The starting design is an antibody Fv that sits on a mostly helical patch of a bacterial stress-response A/B barrel domain-containing protein.

Target sequence: MIKHIVAWKLKEENKKENALKIKVALEDLKDFIPEIKHIEVGINLNNTSAAMDVVLYSEFDNMNDLNSYQVNPHHVKTSNFVKSVVTERKVVDYEV

Starting design: VH: QITLKESGPTLVKPTQTLTLTCTFSGFPLSEPELGISWIRQPPGKALEWLASIYSNDVKKYNPSLKSRLTVTKDTSKNQVVLTMTNMDPVDTATYYCARLEEGAFDYWGQGTLVTVSS VL: DIQMTQSPSSLSTSVGDRVTITCRASQDDVPVLAWYQQKPGKAPKLLIYDFTKLQSGVASRFSGSGSGTDFTFTISSLQPEDVATYFCQQWSLKGITFGQGTKLEIK

The predicted pose of the binder on its target:
């Protein structure tokens, strides 16, 4: 089982609106991408110097399923939007 | 400067295997959703997608041709290789490689005409 | 797979005219759509991606619109250099397919 964790820092322009758009767009992928076993997007509450703005938590059966998810046309469409509104992206992929 | 170039034979006999190489430059295959694809165009006809290979090594094939196609890459050489088995005269076409980004083909090679005849 | 049906198959009109070309998808699962120009003996050139976004270096007279199964490509004012074949391309879970093309000529 693979956990895919992504954190973003957003551009200041329309930050709250864009955070919600990211949450809706990413969580909706569950309806289109069968490889996703679990998906959840959190919006940061505490604005410290170390804080990121939005986090994705997602689960996949294996690395092949994660890789397939990343090239899925629905994911790529959502990723293109996310890239347009963020300044920083950090990723941790791990197995349990 | 982003470029792609197809190389390989221009004449193939029926039943033979076609092998084409796409050599690309000016960009790394570093984003998972970035890919190189093979597309062909028979003379006077519509474009037909054959195969895609992504930076994370996911491969996708046209379902109607899947049993005949293999796509591989060598990122150290900036090359993508297409193999198509059991060639037939109906496979005569210009073969393109192209970069797949954001779901579209933004850079294309010049194409290579492959003629399949006895 | 998803079939893309273009109309018209050919079009002849005058310089300065507005040109409209449509693509219809056989199914409503089209997350990404693009439009291309192809001149004889040349590789296709990307004009519009992600339904409406203009590719860098492409003239602003070109535009795309539509959703669901019906997509429209427009040239706001036809220029002599726009004589070419135009076609759409979809990308979905079922693969990538292209429209059969619309040949555009000037009267």
């Amino acid at each position: 089982m693979i956990k895919h964790i992504v954190a973003w820092k957003l551009k200041e322009e329309n930050k709250k609106e864009n955070a919600l758009k990211i949450k809706v767009a990413l969580e909706d992928l569950k309806d289109f991408i069968p490889e996703i076993k679990h998906i959840e997007v959190g919006i940061n509450l505490n604005n410290t110097s170390a804080a990121m703005d939005v986090v994705l938590y997602s689960e996949f059966d294996n690395m092949n399923d994660l890789n397939s998810y990343q090239v899925n046309p629905h994911h790529v469409k959502t990723s293109n939007f996310v890239k347009s509104v963020v300044t920083e992206r950090k990723v941790v992929d791990y197995e349990v | 400067q982003i470029t792609l170039k197809e190389s390989g034979p221009t004449l193939v006999k029926p039943t033979q295997t076609l092998t084409l190489t796409c050599t690309f430059s000016g960009f790394p295959l570093s984003e998972p959703e970035l890919g190189i694809s093979w597309i062909r165009q028979p003379p006077g006809k519509a474009l037909e997608w054959l195969a895609s290979i992504y930076s994370n090594d996911v491969k996708k094939y046209n379902p109607s041709l899947k049993s005949r196609l293999t796509v591989t890459k060598d990122t150290s050489k900036n090359q993508v290789v297409l193999t198509m088995t059991n060639m037939d005269p109906v496979d005569t076409a210009t073969y393109y490689c192209a970069r797949l980004e954001e779901g579209a083909f933004d850079y294309w090679g010049q194409g290579t005409l492959v003629t399949v005849s006895s | 797979d998803i079939q893309m049906t273009q109309s018209p198959s050919s079009l002849s009109t005058s310089v300065g005219d507005r040109v409209t070309i449509t693509c219809r998808a056989s199914q409503d699962d089209v997350p990404v759509l693009a439009w291309y120009q192809q001149k004889p003996g040349k590789a296709p050139k990307l004009l519009i991606y992600d339904f409406t976004k203009l590719q860098s270096g492409v003239a602003s007279r070109f535009s795309g619109s539509g959703s669901g199964t019906d997509f429209t490509f427009t040239i706001s004012s036809l220029q002599p250099e726009d004589v070419a074949t135009y076609f759409c391309q979809q990308w979905s879970l079922k693969g990538i397919t292209f429209g059969q093309g619309t040949k555009l000529e000037i009267k």

All structures here are computed, and every gain, loss or lack of change is likewise an estimate rather than a measurement. Binder residues are labelled heavy or light and numbered sequentially along each chain.

Heavy Y54, N56 and V58 in CDR-H2 cover target N67 and V71, while heavy P32 rests on target Q70. Heavy E33 lies against target V76 and forms a salt bridge with target K83, and heavy E102 meets target N80. Light P31, W91 and L93 gather around target P73. Nearby, light D29 hydrogen-bonds to target H74, and light D50 pairs with target K77. This design is the first baseline, and a candidate replaces the baseline only by improving on it.

## Candidate 1: light D50Y

Light D50Y, in CDR-L2, is predicted to destabilize the complex. The tyrosine lies against target K77 and N80 and hydrogen-bonds to the backbone of target V76, but the salt bridge goes, as does the bond from light D29 to target H74. The new contacts apparently do not repay the cost of fitting a bulky ring here.

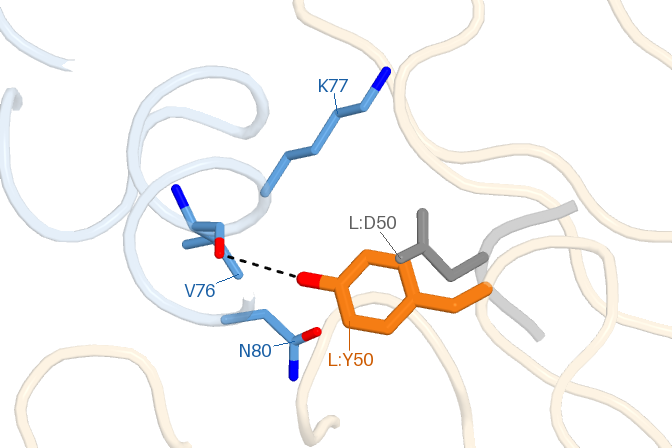
Light D50Y beside target V76, K77 and N80, with the old side chain in gray, the new one in orange and target residues in blue. These views use one predicted model apiece and draw its polar contacts as dashes; the description keeps to bonds found in a majority of the models.

## Candidate 2: heavy Y54G

With heavy Y54G in CDR-H2, predicted binding is weaker. The tyrosine covers target V71, whereas glycine keeps no lasting contact. Uncovering that hydrophobic surface is the likely cost, and glycine may also loosen the loop.

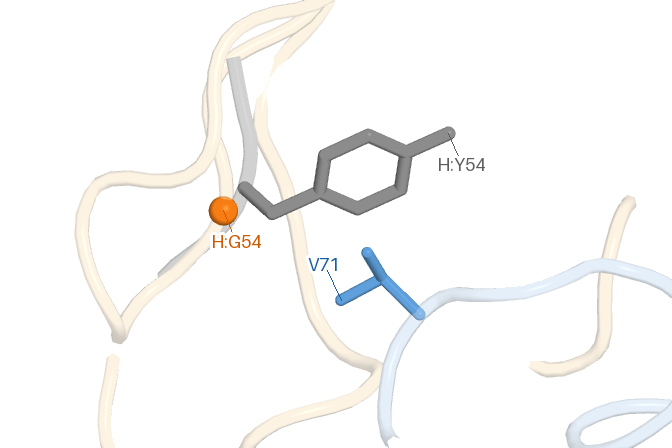
Heavy Y54G next to target V71.

## Candidate 3: light V32K

The CDR-L1 mutation light V32K is expected to give a weaker binder. Valine only grazes target P73 and K77, while lysine presses against K77, and heavy E102 gains a hydrogen bond to target N80. Bringing positive charges together plausibly outweighs the added contact.

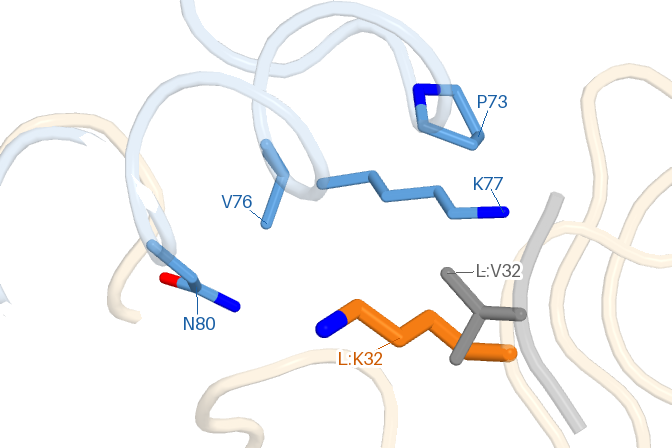
Light V32K with target P73, V76, K77 and N80.

## Candidate 4: heavy N56M and light P31V

Together, heavy N56M and light P31V leave predicted binding about the same. Methionine stays against target N67 but loses the asparagine's hydrogen bond to its backbone. Valine keeps the proline's contacts with target P73, H74 and K77 and adds a backbone hydrogen bond to K77, while light D29 lets go of target H74. Gains and losses may cancel, and neither mutation is kept.

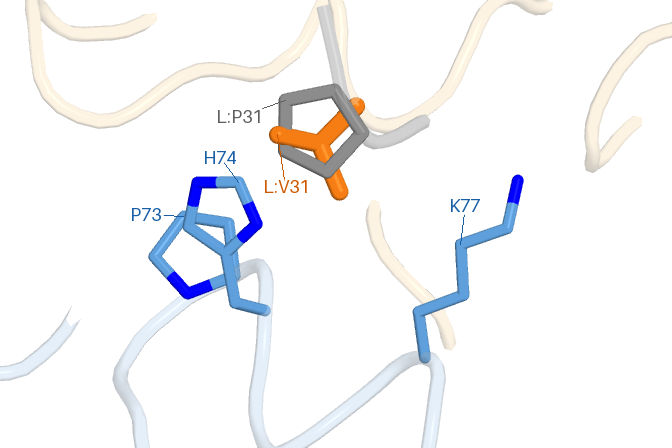
Light P31V against target P73, H74 and K77.

## Candidate 5: light S92D

Light S92D, in CDR-L3, is predicted to neither stabilize nor destabilize the complex. Both residues merely brush target P73. The bond between light D29 and target H74 disappears again without a clear penalty, which suggests that it contributes little.

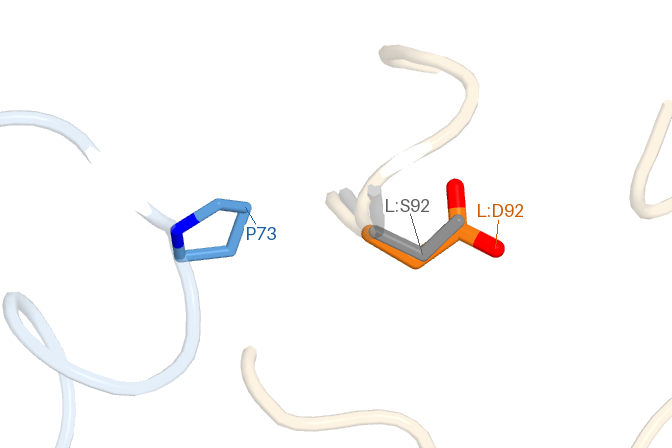
Light S92D near target P73.

## Candidate 6: light D50N

Predicted binding is essentially unchanged by light D50N. The salt bridge to target K77 gives way to a glancing contact with target N80. That charge pair therefore looks dispensable, and the earlier tyrosine penalty more likely reflects bulk than lost charge.

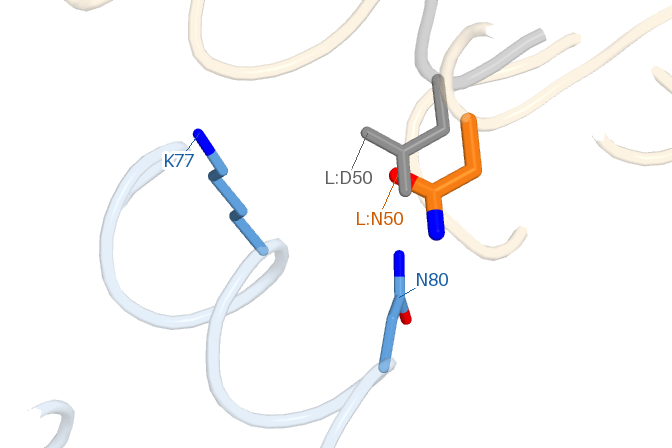
Light D50N with target K77 and N80.

## Candidate 7: heavy E33D

Heavy E33D, in CDR-H1, is expected to bind about as well as the baseline. The shorter acid no longer lies against target V76 but still forms the salt bridge with target K83. Charge may matter more than length here.

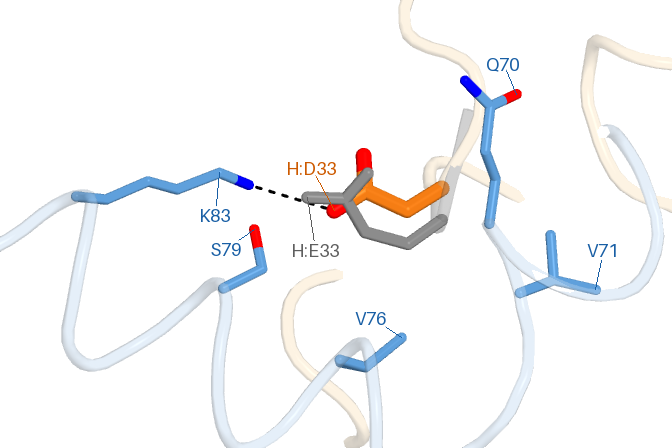
Heavy E33D among target residues including V76, S79 and K83.

## Candidate 8: heavy E33I and light D50E

Combining heavy E33I with light D50E is predicted to destabilize the complex severely. Isoleucine keeps contact with target V76 but cannot pair with target K83, and light E50 hydrogen-bonds to target N80 instead of pairing with K77. Since light D50N tolerates losing its salt bridge, the broken link to target K83 is the likelier cause, although neither mutation is tested alone.

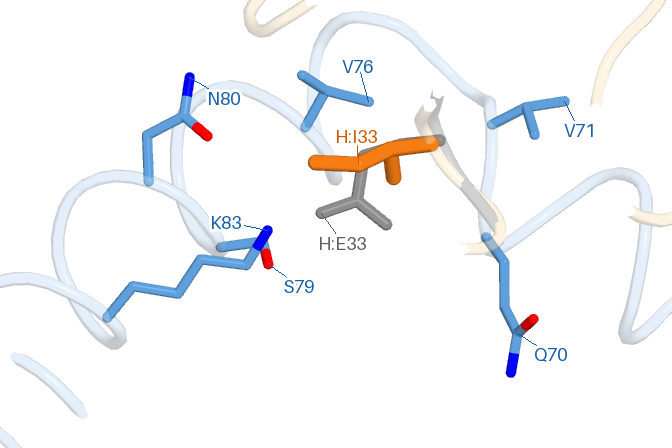
Heavy E33I with nearby target residues including V76, N80 and K83.

## Candidate 9: heavy Y54K and light D29I

The candidate carrying heavy Y54K and light D29I is expected to be a much weaker binder. In the baseline, the tyrosine covers target V71 and the aspartate bonds to target H74. The variant cannot be placed reliably on the target, so its contacts are unknown. Lysine is plausibly a poor partner for valine, but the blame cannot be assigned.

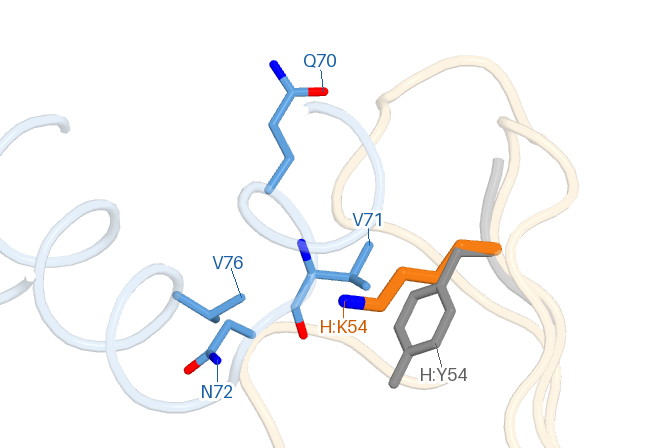
Heavy Y54K near target Q70, V71, N72 and V76, with the variant laid onto the earlier design's pose.

## Candidate 10: light L93P

Light L93P, in CDR-L3, is predicted to stabilize the complex. Proline sits against target P73 and H74 just as leucine does, so the contacts do not explain the gain. Its ring may hold the loop in a suitable shape. This candidate becomes the baseline.

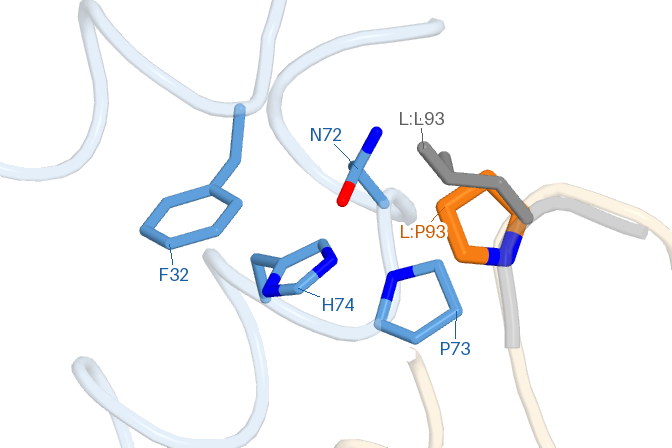
Light L93P beside target F32, N72, P73 and H74.

## Candidate 11: heavy P32D

Predicted binding is far weaker with heavy P32D in CDR-H1. Proline rests on target Q70, whereas aspartate finds no stable partner. Across the interface, light D29 and P93 both lose target H74, while light W91 picks up target N72. These distant changes suggest that heavy P32 helps to seat the whole Fv.

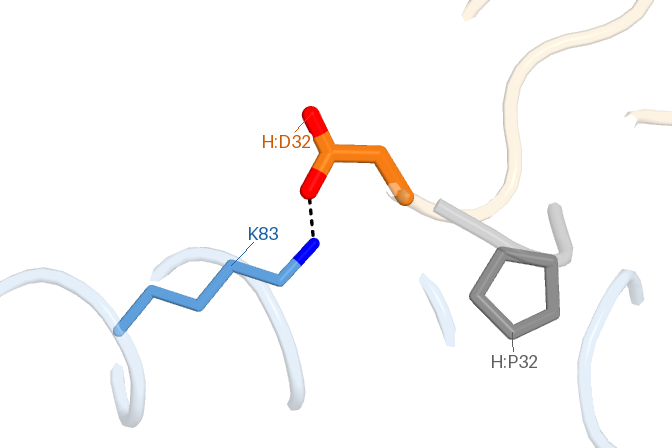
Heavy P32D and target K83, with the old binder laid onto the new pose.

## Candidate 12: heavy K60H

Heavy K60H, in CDR-H2, is expected to make a stronger binder. Lysine has no persistent contact, but histidine joins heavy Y54 and V58 around target V71, probably burying it more fully. Heavy E33 gains a hydrogen bond to target S79, heavy E102 gains a backbone hydrogen bond to target N80, and light P31 settles against target K77. The light D50 salt bridge is lost. The mutation joins light L93P in the baseline.

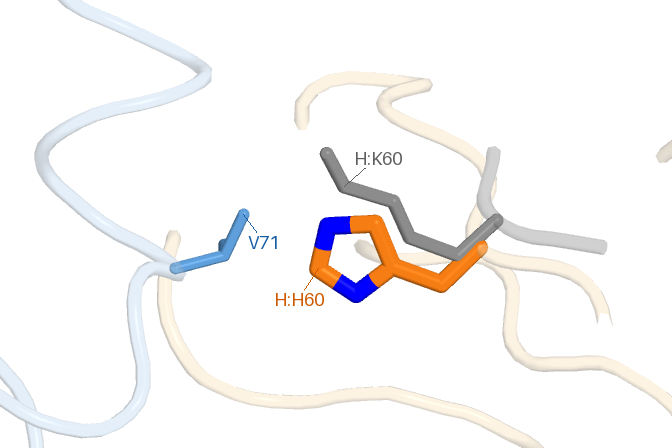
Heavy K60H next to target V71.

## Candidate 13: light P31A

Light P31A, in CDR-L1, makes little difference to predicted binding. Alanine retains target P73 and H74 but drops the contact with K77. A small nonpolar side chain seems sufficient here, and the baseline keeps its proline.

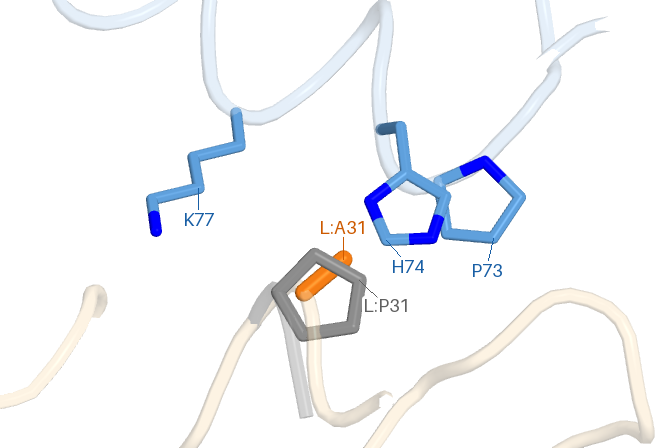
Light P31A with target P73, H74 and K77.

## Candidate 14: heavy G103V

In CDR-H3, heavy G103V is predicted to destabilize the complex. Glycine hardly reaches target V76, whereas valine lies against both V76 and N80, and the light D50 salt bridge returns. However, heavy E102 loses its backbone hydrogen bond to target N80. Glycine may allow a loop shape that a branched side chain disturbs.

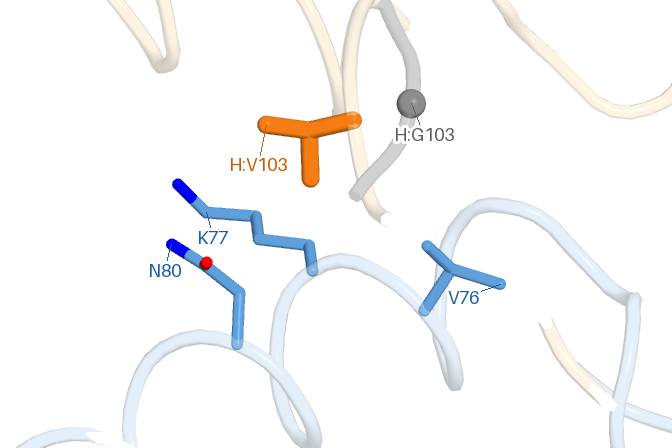
Heavy G103V beside target V76, K77 and N80.

## Candidate 15: heavy N56E

A much weaker binder is expected from heavy N56E. Asparagine lies against target N67 and hydrogen-bonds to its backbone, while glutamate holds no contact. The backbone bond from heavy E102 to target N80 also goes. Methionine, tolerated alongside light P31V, lacks the bond to target N67 too, so the likelier problem is the added charge or the loss of packing.

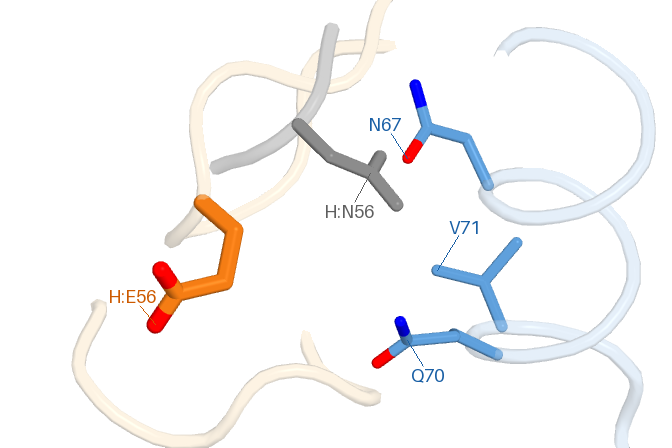
Heavy N56E near target N67, Q70 and V71.

## Candidate 16: light D50Q

With light D50Q, predicted binding stays level. In this baseline the aspartate only skims target K77 and N80. Glutamine makes fuller contact with N80, while light D29 loses its bond to target H74. Again the position seems not to need a charge, and the mutation is not kept.

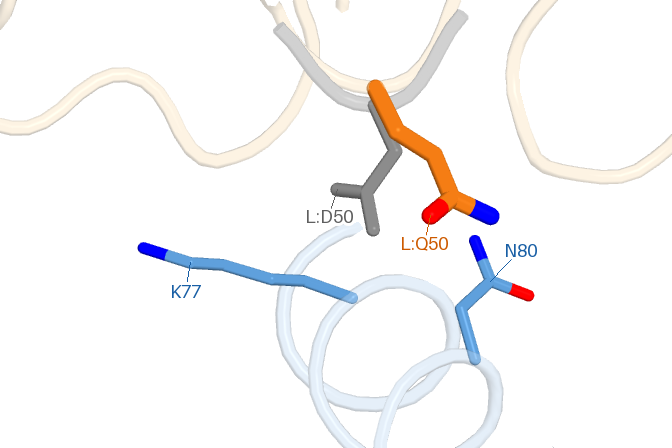
Light D50Q with target K77 and N80.

## Candidate 17: light P31Q

Light P31Q is predicted to destabilize the complex greatly. Glutamine stays against target H74 but leaves P73 and K77, hydrogen-bonding instead to target N72 and the backbone of target F32. The Fv shifts: heavy E31 pairs with target K83 and light V32 meets target P73, but heavy P32 leaves target Q70. Heavy E102 trades its packing and backbone bond at target N80 for a different hydrogen bond. The longer polar side chain appears to gain its bonds at the expense of the overall fit.

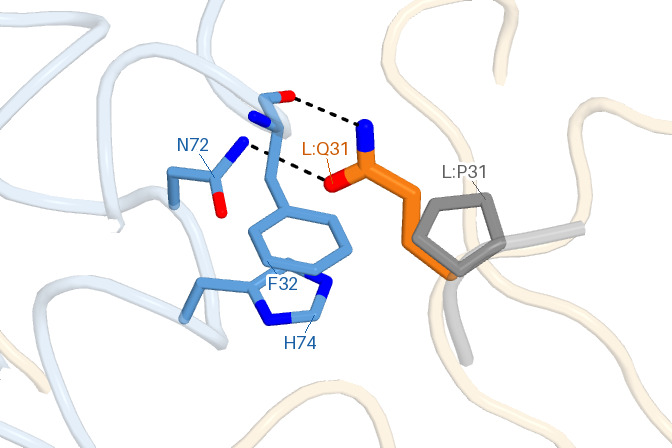
Light P31Q with target F32, N72 and H74, the old binder laid onto the new pose.

## Candidate 18: heavy E102K and light P93D

Predicted binding is stronger when heavy E102K and light P93D come together. Lysine preserves the packing and backbone hydrogen bond at target N80. Aspartate exchanges the proline's contacts with target P73 and H74 for a hydrogen bond to target N72, and light V32 closes onto target P73. The contact changes lie on the light chain, but the charge reversal could also matter, so neither mutation earns the credit alone. Both are carried forward.

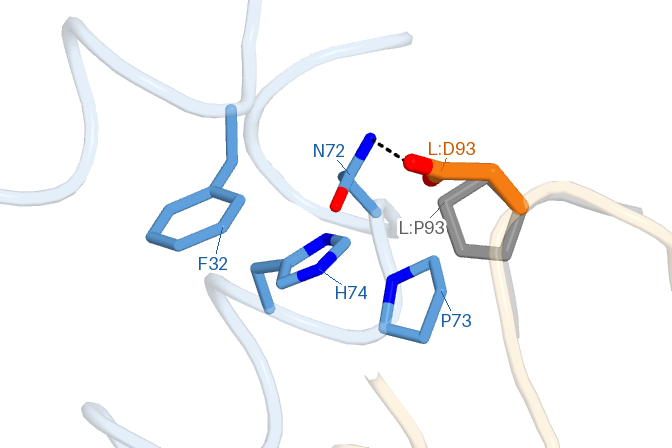
Light P93D beside target F32, N72, P73 and H74.

## The final design and what the target favors

The best design is candidate 18, which differs from the start by heavy K60H, heavy E102K and light L93D, the last reached by way of proline. It is expected to be a far stronger binder than the starting design, and its interface is modelled with confidence.

Final design: VH: QITLKESGPTLVKPTQTLTLTCTFSGFPLSEPELGISWIRQPPGKALEWLASIYSNDVKHYNPSLKSRLTVTKDTSKNQVVLTMTNMDPVDTATYYCARLEKGAFDYWGQGTLVTVSS VL: DIQMTQSPSSLSTSVGDRVTITCRASQDDVPVLAWYQQKPGKAPKLLIYDFTKLQSGVASRFSGSGSGTDFTFTISSLQPEDVATYFCQQWSDKGITFGQGTKLEIK

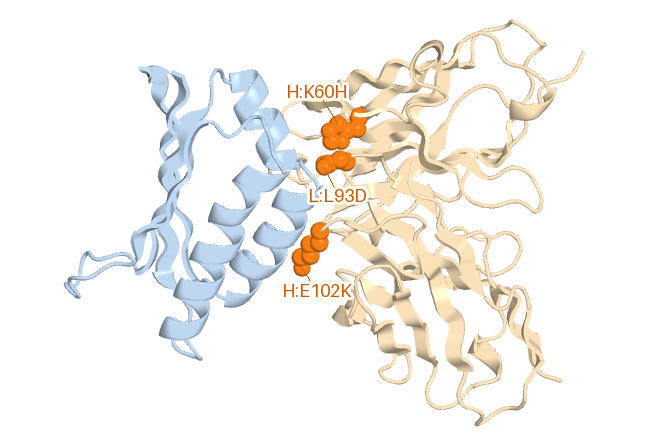
The final complex, with the target in pale blue, the binder in pale orange and side chains that differ from the start as orange spheres.

The predictions favor a heavy chain that surrounds target V71 with rings and nonpolar surface, supplied by heavy Y54, V58 and H60. They also favor heavy N56 against target N67, heavy P32 on target Q70, and an acid at heavy 33 to pair with target K83. In the final model, heavy E33 also hydrogen-bonds to target H75 and S79. Target N80 is held by packing and a backbone bond from heavy 102, which either glutamate or lysine can provide, with glycine preferred to valine at heavy 103.

On the light chain, the predictions favor nonpolar cover for target P73 from light V32, W91 and a compact residue at light 31. Light 93 does well as proline, or as aspartate bonded to target N72 when heavy K102 accompanies it. Light 50 accepts aspartate or either amide, and its salt bridge appears optional.

The changes to avoid are removing the ring at heavy 54, placing acids at heavy 32 or 56, setting lysine against target K77, and introducing glutamine at light 31 or tyrosine at light 50. Several weaker candidates gain contacts in the models, so a new contact seems worth having only when the rest of the interface stays seated.